# Designing a minibinder against a bacterial nucleotidyltransferase domain

A phenylalanine on a helix stands out among the many charged residues of this site. The target is a bacterial polymerase beta nucleotidyltransferase domain-containing protein, and the binder is an 85-residue minibinder. Every structure and effect described here comes from computer prediction, not measurement.

Target sequence: MQDIDITPDQRKILLDLLNDYLPDVMVWVYGSRIKGTARPQSDLDLAVFASAEQKRAVAALKEALEESQLPFRVDLFVWDEIPAQFRDNIQQAHVVLVNAHSS

Starting binder: VTVAQLVANPEVQKFKGRLVAPRKFEYLARKVKRKAKMYGESLEQAIAFLLFMLRQEVEDQRIKREARRLTKGLSPEARRRRVLQ

Each design applies replacements to the running best, initially the starting binder. They carry forward only if the prediction improves.

## Design 1

Q: Is Y27->R, in binder helix 3, good or bad news for binding?

A: Neither: predicted binding is about the same. Tyrosine lies against target R73 and hydrogen-bonds to it, whereas arginine puts a like charge beside it. Binder R80 also loses its salt bridge to target D20. The contacts do not explain why this is tolerated.

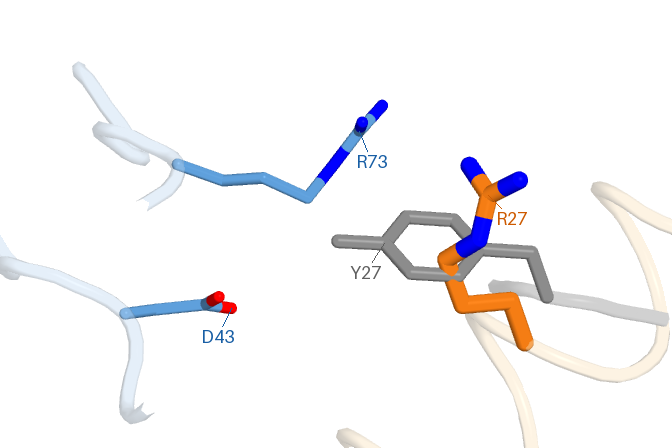
Y27->R near target D43 and R73, with the old side chain gray, the new one orange and target residues blue. Only one of the repeated predictions is pictured each time, with dashes for its possible hydrogen bonds; some don't hold up in repeat predictions, and the text doesn't count them.

## Design 2

Q: Rate E59->D, in helix 4: helps, hurts, or neutral?

A: Neutral in the prediction. Aspartate is one carbon shorter but keeps the salt bridge to target K55, so either acid seems to serve.

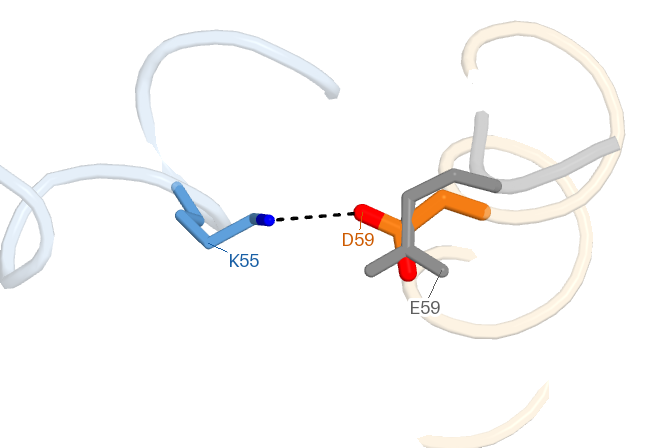
E59->D beside target K55.

## Design 3

Q: What's the verdict on Y27->N?

A: Neutral, with modelled binding essentially unchanged. Asparagine gives up both interactions with target R73 and finds no lasting partner, suggesting that the tyrosine contributes little.

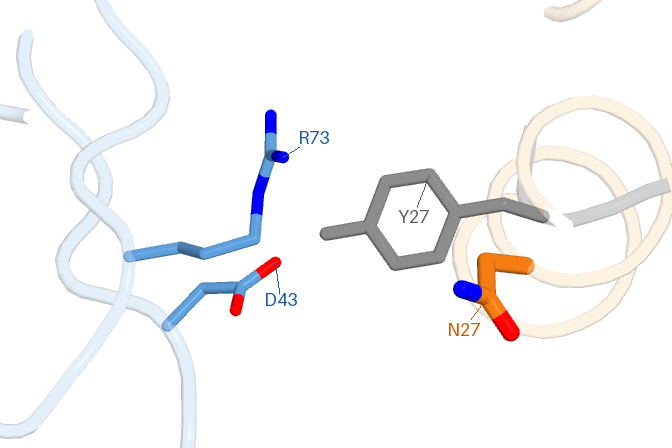
Y27->N with target D43 and R73.

## Design 4

Q: Is predicted binding lower or higher after L84->K, in helix 5?

A: Neither; essentially the same. Leucine rests against target Y21 and A57. Lysine leaves A57 but still touches Y21, and it forms a salt bridge with target D20 as binder R80 loses its own. These exchanges may cancel out.

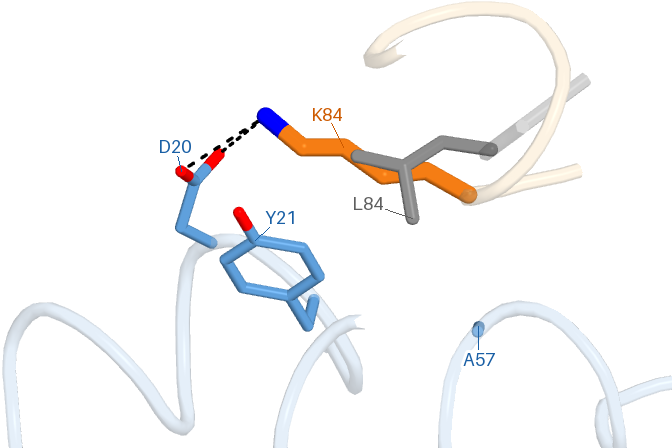
L84->K with target D20, Y21 and A57.

## Design 5

Q: Is F52->I, in helix 4, good or bad news?

A: It is neutral news for predicted binding. Phenylalanine covers target F77, E81, I82 and P83, while the smaller isoleucine reaches only P83. New contacts elsewhere, including binder M38 with target K35 and binder Y39 with target N89, may compensate.

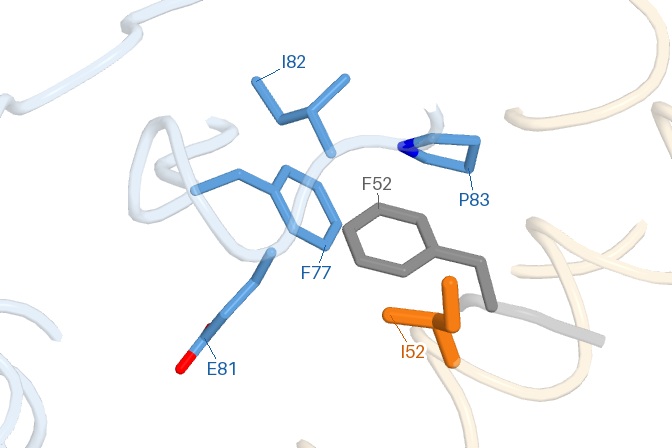
F52->I with target F77, E81, I82 and P83.

## Design 6

Q: Does R82->I, in helix 5, help, hurt, or make no difference?

A: It helps predicted binding, and I82 joins the running best. Arginine has no stable target partner, whereas I82 makes a backbone hydrogen bond to target R56. The backbones of binder V83 and target A57 also bond, although binder E59 loses its salt bridge to target K55. Because the gains involve backbone, the replacement may work by changing how this helix sits.

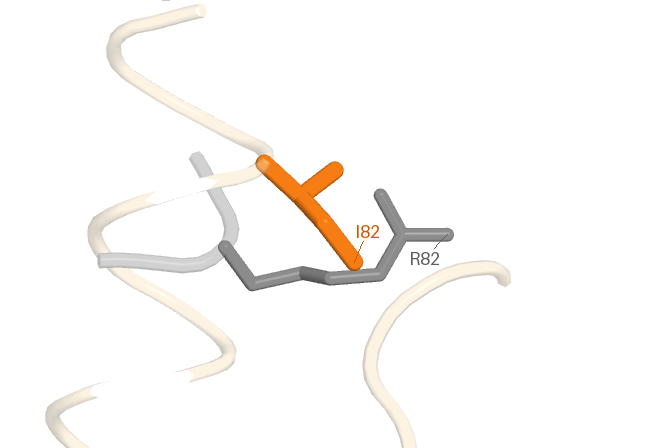
R82->I, with no target residue near enough to draw.

## Design 7

Q: What's the verdict on L84->N?

A: Unfavorable, with weaker predicted binding. Asparagine keeps leucine's contact with target Y21 but not with A57. Binder V83 also loses its backbone bond to A57, and binder R80 its salt bridge to target D20. A short polar side chain probably seats this region less well than the longer hydrocarbon portion of leucine or lysine.

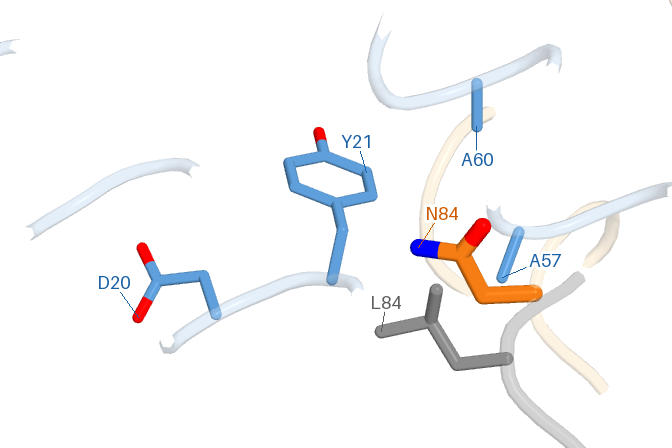
L84->N with target D20, Y21, A57 and A60.

## Design 8

Q: Is modelled binding lower or higher after K64->M, in helix 4?

A: Higher, so M64 carries forward. Lysine lies against target E63, while methionine settles onto target A59 and A60, whose methyl groups plausibly suit a flexible nonpolar chain. Binder R68 now pairs with E63, giving that acid a positive partner.

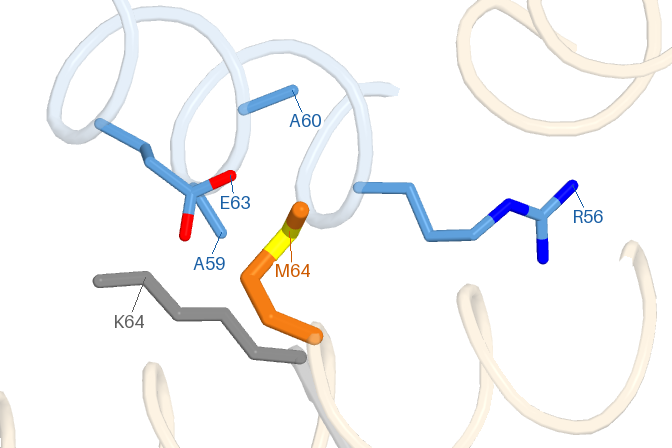
K64->M with target R56, A59, A60 and E63.

## Design 9

Q: Are Y27->E and K35->L in helix 3, together with V83->Y in helix 5, good or bad news?

A: Bad news: predicted binding suffers. Position 27 trades a hydrogen bond to target D43 and packing against target R73 for a salt bridge with R73. Y83 presses on target R56 and A60, which valine only grazes. L35 still touches target F86 but cannot keep lysine's salt bridge to target D45. That loss is a plausible cause, though no replacement is tested alone.

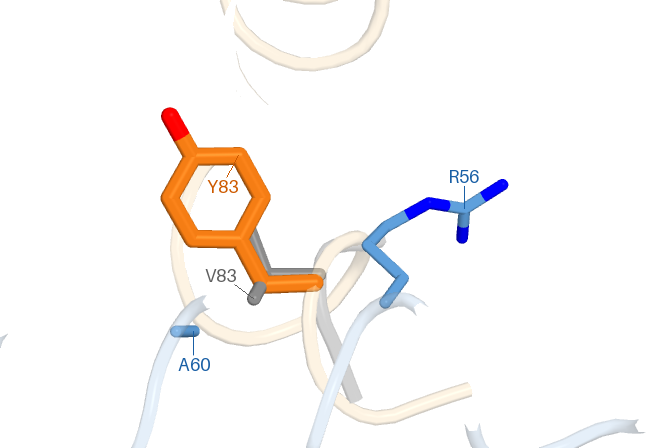
V83->Y with target R56 and A60.

## Design 10

Q: Rate E41->Y, in a binder loop: helps, hurts, or neutral?

A: Neutral, as computed. Both side chains rest against target F86. Binder Q45 gains contact with that ring while binder Y39 loses it, so packing seems merely redistributed.

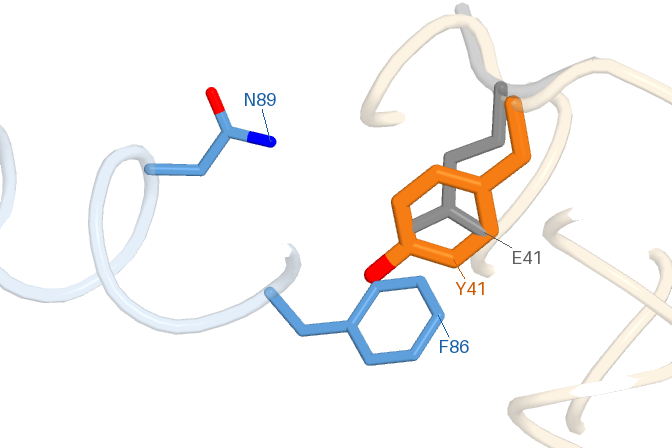
E41->Y with target F86 and N89.

## Design 11

Q: What's the verdict on K31->E in helix 3, F52->Y in helix 4 and Q85->V at the binder's end?

A: Unfavorable: binding is expected to weaken. K31 forms salt bridges with target D43, D45 and D75, and glutamate puts a negative charge among those acids. Y52 keeps phenylalanine's partners except target I82, and V85 loses only a glancing touch on target E53. Charge repulsion is the likeliest explanation, but the combination does not isolate it.

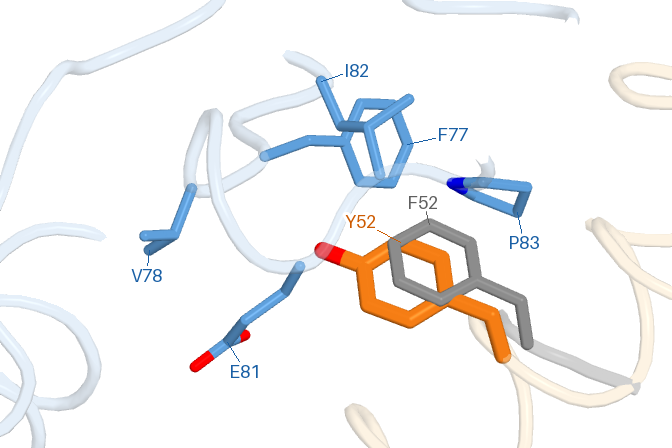
F52->Y with target F77, V78, E81, I82 and P83.

## Design 12

Q: Is predicted binding lower or higher after E41->Y in the loop, plus F49->Y and A67->L in helix 4?

A: Higher, and all three enter the running best. Y41 stays against target F86, and Y49 keeps F86 while leaving target P83. L67 brushes target R56 and A60, where alanine has no lasting contact. Binder A48, Q56 and M64 gain packing against target F86, F77 and E63, respectively, though binder Y39 and L84 lose some contacts. Since E41->Y alone is neutral, the gain presumably needs one or both of the other replacements.

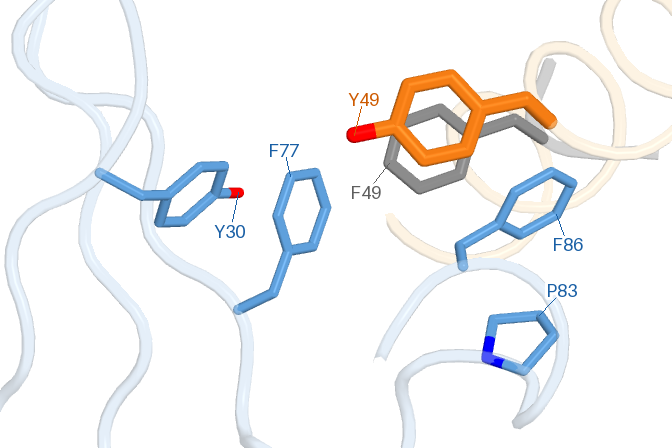
F49->Y with target Y30, F77, P83 and F86.

## Design 13

Q: Is L84->R good or bad news?

A: Bad news, as modelled binding drops. Arginine abandons leucine's contact with target Y21 for target D20, forming a salt bridge and a hydrogen bond to its backbone. Lysine, tolerated in an earlier background, reaches D20 while keeping Y21, so leaving the aromatic ring may be the cost.

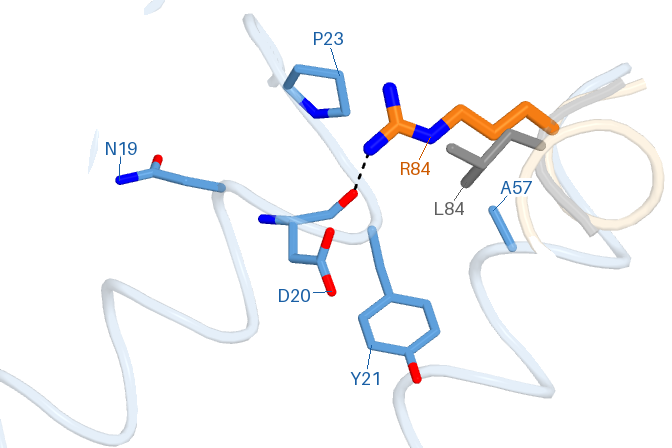
L84->R with target N19, D20, Y21, P23 and A57.

## Design 14

Q: Does R23->F, in helix 3, help, hurt, or make no difference?

A: It makes little predicted difference. Arginine has no regular target partner, while phenylalanine lies against target R73. As at binder position 27, contact with R73 appears to count for little.

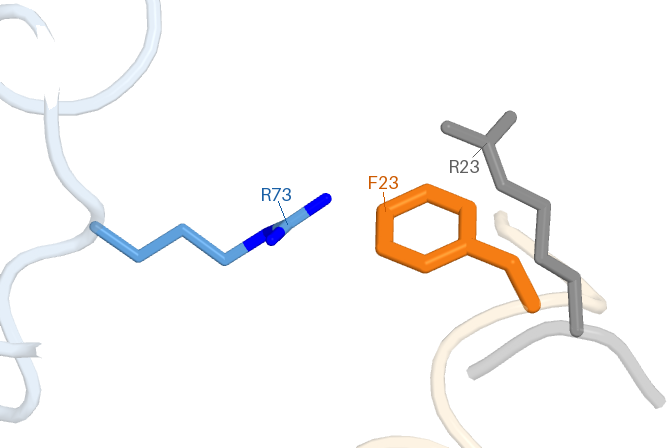
R23->F beside target R73.

## Design 15

Q: What's the verdict on L67->Y?

A: Neutral; computed binding holds about level. Tyrosine turns a light touch on target R56 and A60 into fuller contact with R56. Neighboring packing grows too, but binder M64 loses target E63, perhaps offsetting the gains.

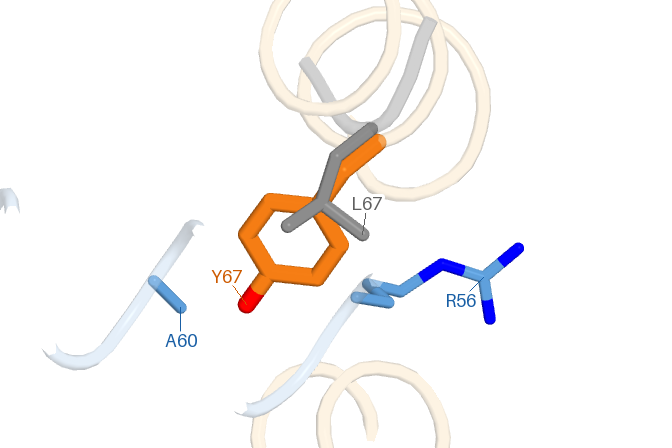
L67->Y with target R56 and A60.

## Design 16

Q: Is expected binding lower or higher after R80->T, in helix 5?

A: Neither; essentially the same. Threonine gives up arginine's salt bridge to target D20 and its hydrogen bond to that residue's backbone. The pairing seems dispensable, perhaps because water competes well for these groups.

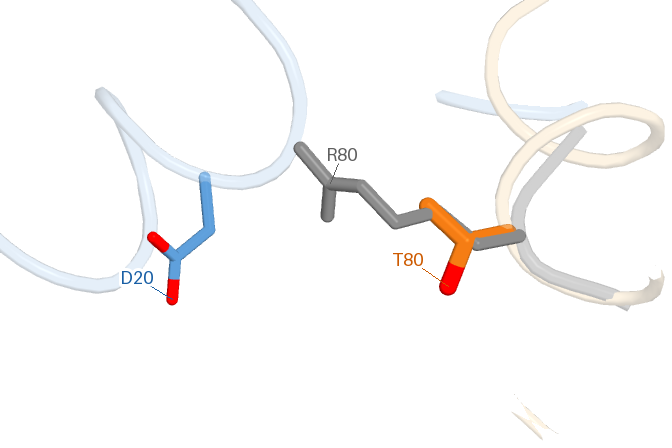
R80->T with target D20.

## What this target wants from a binder

Design 12 is the overall best, with far better predicted binding than the start. It carries E41->Y, F49->Y, K64->M, A67->L and R82->I, and its interface is modelled with confidence.

Final binder: VTVAQLVANPEVQKFKGRLVAPRKFEYLARKVKRKAKMYGYSLEQAIAYLLFMLRQEVEDQRIMRELRRLTKGLSPEARRRIVLQ

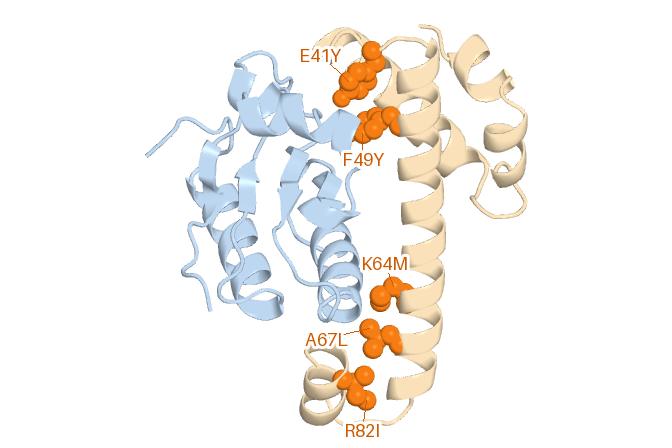
The final complex, with the target pale blue, the binder pale orange and side chains that differ from the start as orange spheres.

The predictions favor positive side chains facing target D43, D45 and D75, supplied by binder K31, R34 and K35. They also favor aromatic and nonpolar cover: binder Y41, A48 and Y49 around target F86, and binder F52 and M53 against target F77, although isoleucine is tolerated at 52.

Farther along, they favor methionine at binder 64 over target A59 and A60, flanked by salt bridges from binder D60 and R68 to target K62 and E63. Isoleucine is preferred to arginine at binder 82, and leucine at 84 suits target Y21.

The predictions argue against asparagine or arginine at binder 84 and, from combined replacements only, against removing the positive charge at 31 or 35. Extra contacts with target R73 or D20 bring no predicted gain in these designs.